Client: The target is the periplasmic divalent cation tolerance protein CutA from Gammaproteobacteria: MTMPDSPTTARTDCLLVITTVDDRTLADDLAQELVEQRLAACVHILGAGRSVYRWQEEVEDAEEHTLLIKTSAPSYDSLQDWLAQRHPYETPELIALPITQGLPDYLDWIRQCTR

The starting nanobody, numbered sequentially along its chain, is: QVQLQESGGGLVQAGGSLRLSCAASEHNSNIFKVGWFRQAPGKEREFVAAIDVGGTTTYYADSVKGRFTISRDNAKRTQYLQMSSLKPEDTAVYYCAARRKRRSPPVKPEWDYWGQGTQVTVSS

In silico complex, binder last:
Amino acid sequence: MTMPDSPTTARTDCLLVITTVDDRTLADDLAQELVEQRLAACVHILGAGRSVYRWQEEVEDAEEHTLLIKTSAPSYDSLQDWLAQRHPYETPELIALPITQGLPDYLDWIRQCTR
Amino acid sequence: QVQLQESGGGLVQAGGSLRLSCAASEHNSNIFKVGWFRQAPGKEREFVAAIDVGGTTTYYADSVKGRFTISRDNAKRTQYLQMSSLKPEDTAVYYCAARRKRRSPPVKPEWDYWGQGTQVTVSS
Repeated sequence: MTMPDSPTTARTDCLLVITTVDDRTLADDLAQELVEQRLAACVHILGAGRSVYRWQEEVEDAEEHTLLIKTSAPSYDSLQDWLAQRHPYETPELIALPITQGLPDYLDWIRQCTR
Repeated sequence: QVQLQESGGGLVQAGGSLRLSCAASEHNSNIFKVGWFRQAPGKEREFVAAIDVGGTTTYYADSVKGRFTISRDNAKRTQYLQMSSLKPEDTAVYYCAARRKRRSPPVKPEWDYWGQGTQVTVSS
């Protein structure tokens, strides 16, 4: 019997997607709609934070709200398109990180919510 | 060049209703947010309401929440401000405004296009 690959090299079909917006009301509405549209299982909103970035040769900063979005790989393309249409930036932070391991019941819940 | 044209202003009695309209002269897919501001004589211009073009998120000043409703018809590039339960304090010139998407997080909010304004007068 062959042992499966180590958990540290495996990837689930679940994703953590990160995006930032500059308005709390928009963050709240995006979070609500993502769940209602079944594009995400849940969205965790981090309070206002400070972003530091380079813009046109200057280092600047801004207040932003971070959305931590749990979804499944089959939903990602739809999620990305949906968010890009509604995002206030032309080139938004919108990145996906693979979830390599997680509590099996929680991962199943993510899959069920994004069907 | 986007040009904004307001209409629907006028004189109305307290407690009454009025609907303002604002149409854009041409399509601009970079417009993200549209809204209304007002300026009473001797006062600074103040925010009234806004709506996102790409979604359904709406924003209201506390002074009008529950009385005013903003909406948008994307096909006509027109936003509307339905004003109800009007008070004499709502008397002002009302300006339509639009805001473009930014390439990066904005340092501060800016509104890029403005209409010429329409007078709303609420009599006692």

Consultant: All structures and binding changes here are computational predictions, not observations.

Client: The first step is Tyr59→Asp, in the binder's CDR2. What happens?

Consultant: Predicted binding is weaker. An aromatic ring gives way to a short acid, but neither design can be placed reliably on the target, so contacts cannot explain it. The starting sequence remains the template, the best design so far.

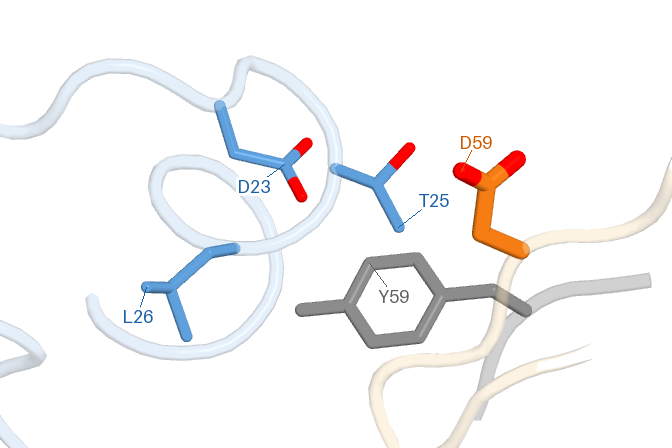
Tyr59→Asp with target Asp23, Thr25 and Leu26, showing the old side chain in gray, the new in orange and target residues in blue. In every panel, a dashed line is a polar contact in that particular model; only those that persist from model to model count as bonds in the text.

Client: What about Gly54→Val, also in CDR2?

Consultant: That is a predicted gain. The binder now adopts a well-defined pose, with Val54 resting against target Arg86. Valine adds nonpolar surface and restricts a backbone that glycine leaves flexible, and either could help. Val54 joins the template.

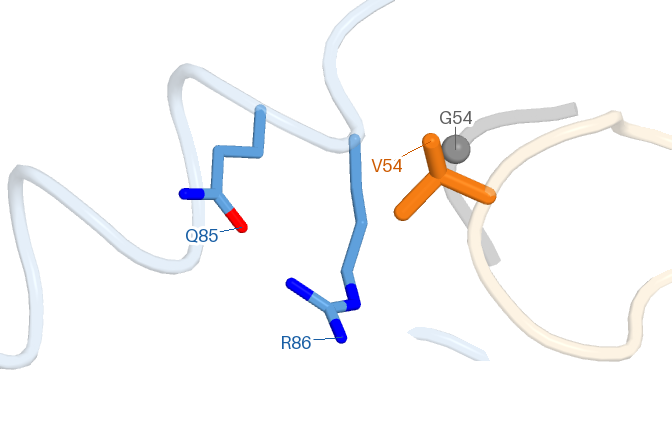
Gly54→Val with target Gln85 and Arg86.

Client: And Thr57→Asp in the same loop?

Consultant: Computed binding goes down sharply. Thr57 lies against target Thr25, Leu26 and Asp29, hydrogen bonding to the last. Aspartate would put a negative charge beside that acid, which may be why the variant has no dependable pose.

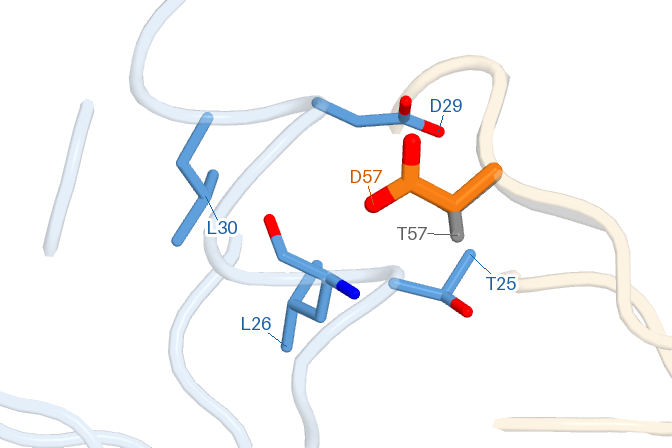
Thr57→Asp overlaid on the template's pose, with target Thr25, Leu26, Asp29 and Leu30.

Client: How does Tyr59→Phe fare?

Consultant: It is computed to be unfavorable. In the template, Tyr59 touches target Asp23 and Thr25; with phenylalanine, the binder's placement is uncertain. Only the hydroxyl is removed, suggesting that these polar neighbors suit a ring with a polar tip.

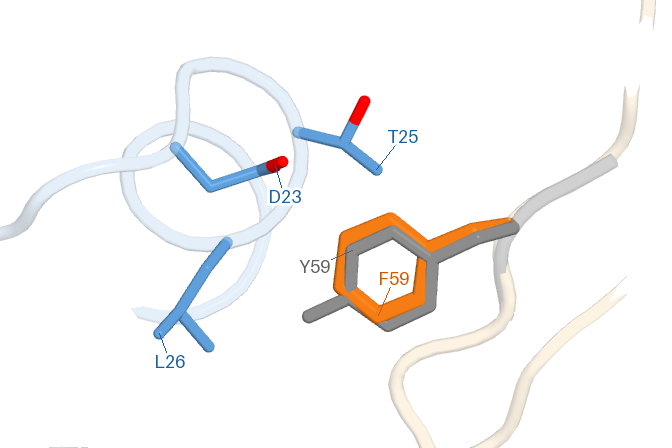
Tyr59→Phe with target Asp23, Thr25 and Leu26.

Client: What if Phe32→Met in CDR1 comes with Val107→Ile in CDR3?

Consultant: The pair is expected to hurt. Phe32 sits against target His87 and Pro88, Val107 has no lasting contact, and the variant lacks a reliable pose. A flat ring may fit those target rings better than flexible methionine, but the two replacements cannot be separated.

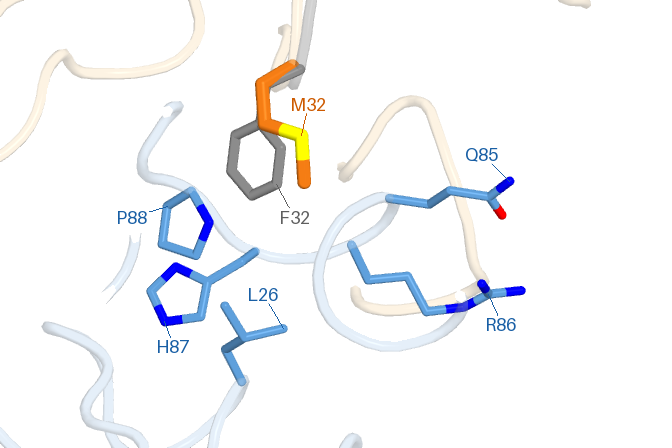
Phe32→Met with target residues including Arg86, His87 and Pro88.

Client: And Thr57→Phe together with Val107→Arg?

Consultant: Predicted binding is stronger. Phe57 keeps threonine's contacts with target Leu26 and Asp29, leaves Thr25, and reaches Leu30, Glu33 and Trp82, a helical surface whose nonpolar parts plausibly suit a ring. Arg107 forms a salt bridge with target Asp61, where valine had no steady partner.

Elsewhere, binder Thr56 and Tyr59 gain hydrogen bonds to target Arg86 and Asp29, respectively, and binder Lys101 meets target Tyr89. Contacts of binder Tyr59 with target Asp23 and binder Ser104 with target Trp55 disappear. Both replacements enter the template, though neither can be credited alone.

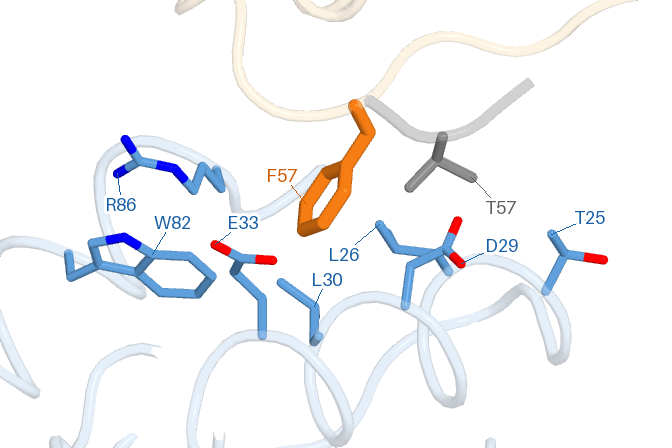
Thr57→Phe with target residues including Leu26, Asp29, Leu30, Glu33 and Trp82.

Client: What does Val54→Ala do?

Consultant: It gives a predicted loss. Alanine touches target Gln85 and Arg86 just as valine does, while binder Phe32 gains target Arg86 and binder Pro106 leaves target Asp22. Since valine outperforms both glycine and alanine, its branched bulk probably fills this spot better. Val54 stays.

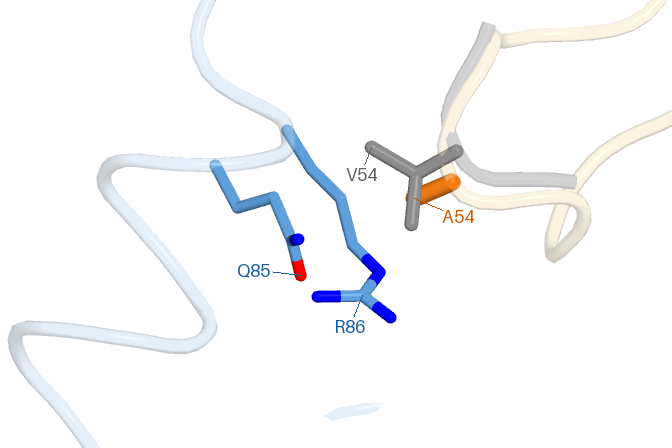
Val54→Ala with target Gln85 and Arg86.

Client: How about Phe32→Pro with Phe57→Lys?

Consultant: Predicted binding is much weaker, and no clear pose emerges. This step removes the ring on target His87 and Pro88 and the ring on target Leu26, Leu30 and Trp82. Proline may distort CDR1, and lysine brings charge to a partly nonpolar patch; either could be responsible.

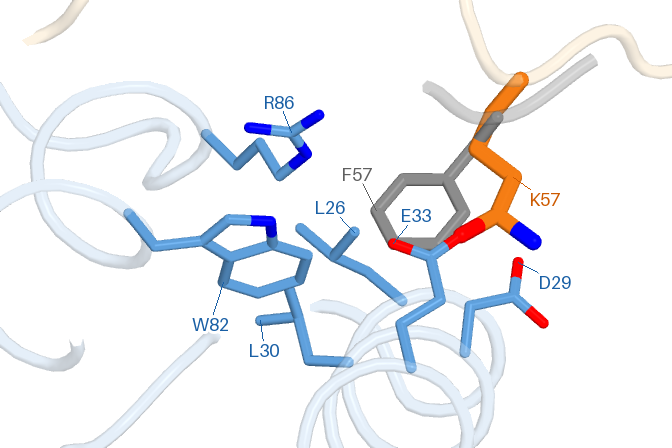
Phe57→Lys with target residues including Leu26, Leu30, Glu33 and Trp82.

Client: And Phe57→Tyr with Lys101→Gly in CDR3?

Consultant: That is a large predicted loss, leaving the placement unresolved. Lys101 hydrogen bonds to the backbone of target Ala84 and His87 and lies along Pro88 and Tyr89. Glycine removes that side chain, while tyrosine adds a hydroxyl near the target's leucines. This step cannot apportion the damage.

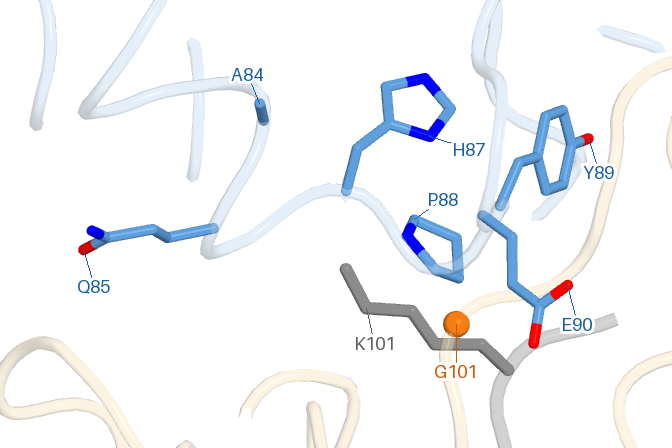
Lys101→Gly with target residues including Ala84, His87, Pro88 and Tyr89.

Client: What comes of Pro106→Tyr, further along CDR3?

Consultant: It is expected to hurt badly. Pro106 touches target Asp22, and the tyrosine variant cannot be positioned with confidence. Proline's constrained backbone may hold the loop in a useful shape.

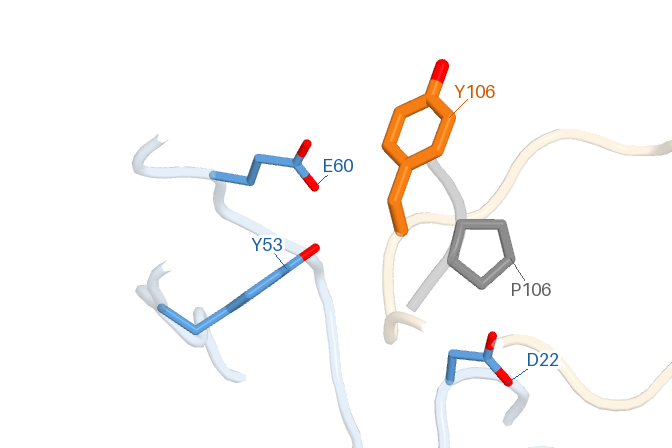
Pro106→Tyr with target Asp22, Tyr53 and Glu60.

Client: And Pro106→Met?

Consultant: Computed binding goes down. Met106 trades target Asp22 for Tyr53, Glu60, Asp61 and Ala62, with a backbone hydrogen bond to Tyr53. Binder Ser104 also regains target Trp55. However, binder Arg99 loses its salt bridge to target Asp22, and binder Tyr59 leaves target Thr25. The new contacts apparently do not repay the rearrangement, so Pro106 stays.

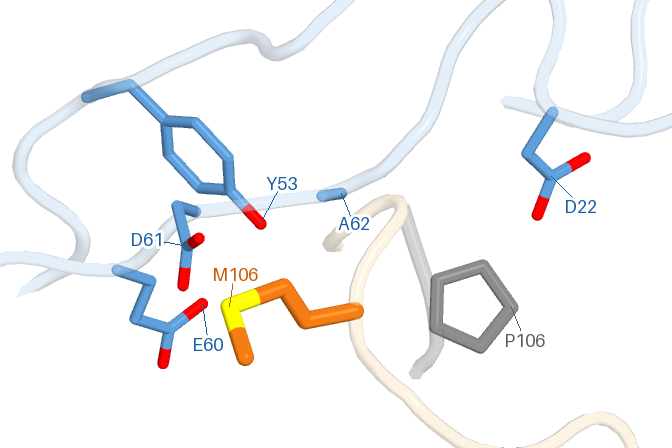
Pro106→Met with target Asp22, Tyr53, Glu60, Asp61 and Ala62.

Client: What about its neighbor, Pro105→Asp?

Consultant: Predicted binding is much stronger. Pro105 contacts target Tyr53, Ala62, Glu64 and Tyr89, and its backbone hydrogen bonds to Tyr53, whereas Asp105 has no steady target partner. Instead, binder Arg103 settles against target Tyr53 and Tyr89 and forms a salt bridge with Glu64.

The benefit seems indirect, with the loop rearranging so that arginine occupies a site suited to its flat, positive end. That apparently outweighs losing binder Tyr59's contact with target Thr25, binder Arg99's bridge to target Asp22 and binder Arg102's backbone bond with target Glu90. Asp105 joins the template.

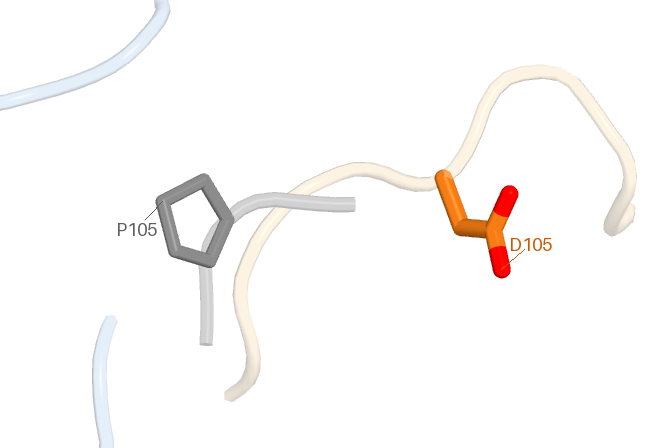
Pro105→Asp, with the earlier binder overlaid on the new pose and no target residue close enough to draw.

Client: Back in CDR2, how does Thr56→Arg do?

Consultant: It is computed to be highly unfavorable. Thr56 touches and hydrogen bonds to target Arg86, while Arg56 holds no stable contact, perhaps because the positive charges repel. The pose shifts: binder Tyr59 loses its hydrogen bond to target Asp29, and binder Arg103 leaves target Tyr53 and Glu64. New backbone bonds to target Glu90 and a contact with Thr25 do not appear to compensate.

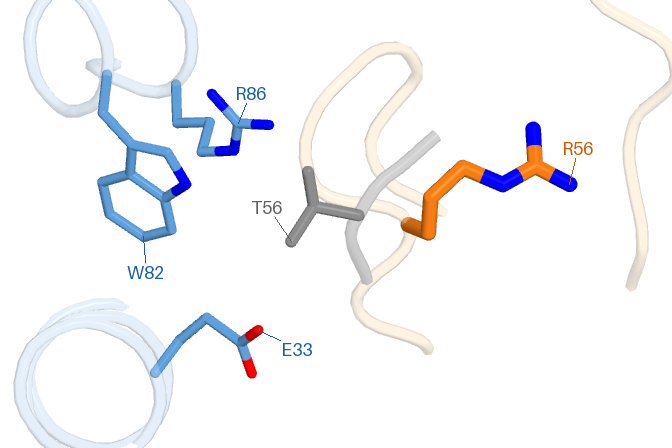
Thr56→Arg with target Glu33, Trp82 and Arg86.

Client: And Lys101→Ser on its own?

Consultant: Computed binding goes down steeply, with no trustworthy pose. In this template, Lys101 hydrogen bonds to the backbone of target Ala84 and runs along Pro88, Tyr89 and Glu90. Serine is probably too short to do both jobs.

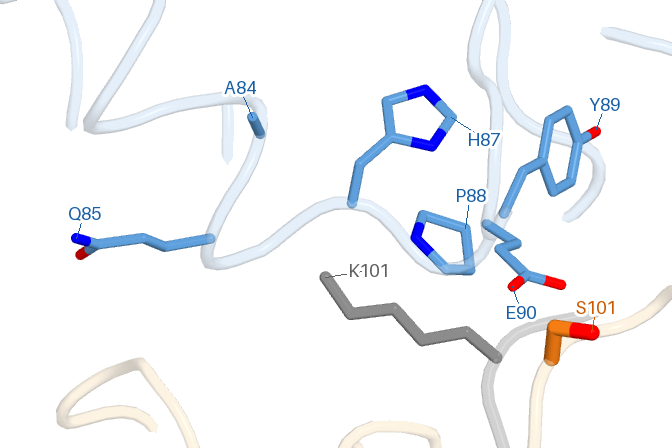
Lys101→Ser overlaid on the template's pose, with target residues including Ala84, Pro88, Tyr89 and Glu90.

Client: What follows from Phe57→Ile with Arg103→Glu?

Consultant: A large predicted loss, and the placement becomes uncertain. Isoleucine may cover target Leu26 and Leu30 less well than the ring, and glutamate would face target Glu64 with a like charge instead of a salt bridge. Their separate shares are unknown.

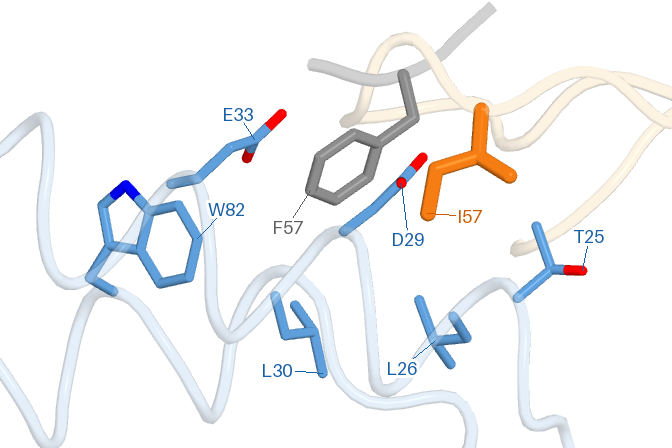
Phe57→Ile with target residues including Leu26, Asp29, Leu30 and Glu33.

Client: How about Arg103→Lys alone?

Consultant: Predicted binding is far weaker, although the charge is kept. Lys103 gives up target Tyr53, Tyr89 and Glu64 for backbone bonds with Glu90 and Thr91. Binder Ser104 loses its hydrogen bonds to target Asp22, while binder Tyr59, Arg99 and Arg102 recover their earlier contacts. Charge alone seems insufficient without arginine's flat guanidinium group.

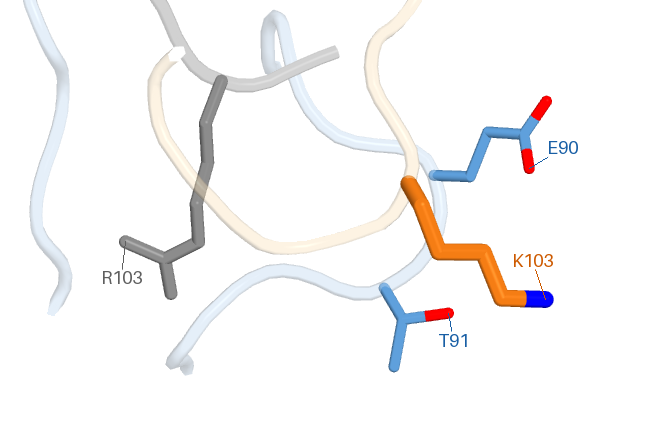
Arg103→Lys with target Glu90 and Thr91, the template overlaid on the new pose.

Client: And Arg103→Val?

Consultant: That is expected to hurt greatly, and no convincing pose remains. Short, uncharged valine cannot form the salt bridge to target Glu64 and probably cannot span Tyr53 and Tyr89.

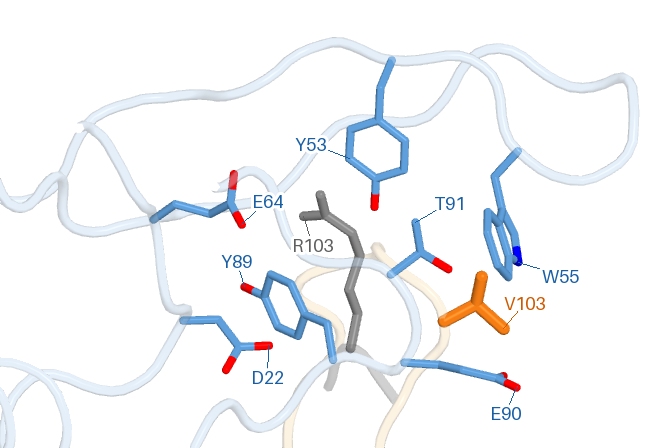
Arg103→Val overlaid on the template's pose, with target residues including Tyr53, Glu64 and Tyr89.

Client: What does Arg103→Tyr give?

Consultant: It is computed to be strongly unfavorable. Tyr103 leaves arginine's site to lie against target Glu90 and Thr91, bonding backbone to backbone. Binder Ser104 again loses its bonds to target Asp22, though binder Tyr59, Arg102 and Asp105 pick up target Thr25, Glu90 and Tyr53, respectively. A flat group without the charge seems insufficient too, so Arg103 stays.

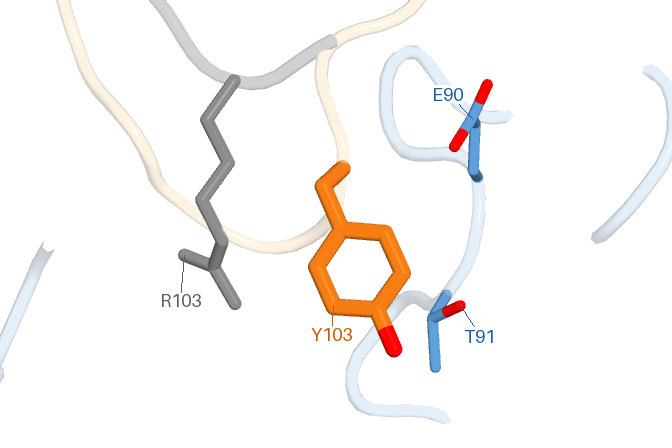
Arg103→Tyr with target Glu90 and Thr91, the template overlaid on the new pose.

Client: Which design is best overall?

Consultant: The template carrying Gly54→Val, Thr57→Phe, Pro105→Asp and Val107→Arg, with a confidently modelled interface and much stronger predicted binding than the start: QVQLQESGGGLVQAGGSLRLSCAASEHNSNIFKVGWFRQAPGKEREFVAAIDVVGTFTYYADSVKGRFTISRDNAKRTQYLQMSSLKPEDTAVYYCAARRKRRSDPRKPEWDYWGQGTQVTVSS

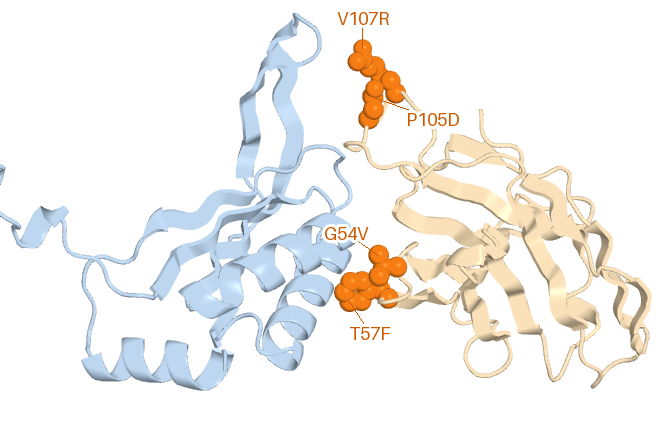
The whole final complex, with the target pale blue, the binder pale orange and side chains that differ from the start as orange spheres.

Client: So what does this target want from a binder?

Consultant: Against the target's helices, the predictions favor a CDR2 with branched valine at 54 on Gln85 and Arg86, a small hydroxyl side chain at 56 bonding to Arg86, phenylalanine at 57 over Leu26 and Leu30, and tyrosine at 59 bonding to Asp29. In CDR1, Phe32 covers target His87 and Pro88. Support for both phenylalanines comes only from paired replacements.

In CDR3, they favor a long lysine at 101 reaching target Ala84's backbone, and specifically arginine at 103 for target Tyr53, Tyr89 and Glu64. Binder Arg102 pairs its backbone with target Pro88, and binder Ser104 bonds to target Asp22. Aspartate at 105 and proline at 106 appear to shape the loop, while Arg107's own contribution is unresolved.

The predictions argue against acids at binder positions 57 and 59, arginine at 56, smaller side chains at 54 or 101, and replacements that pull Arg103 from its site, even when they add contacts elsewhere.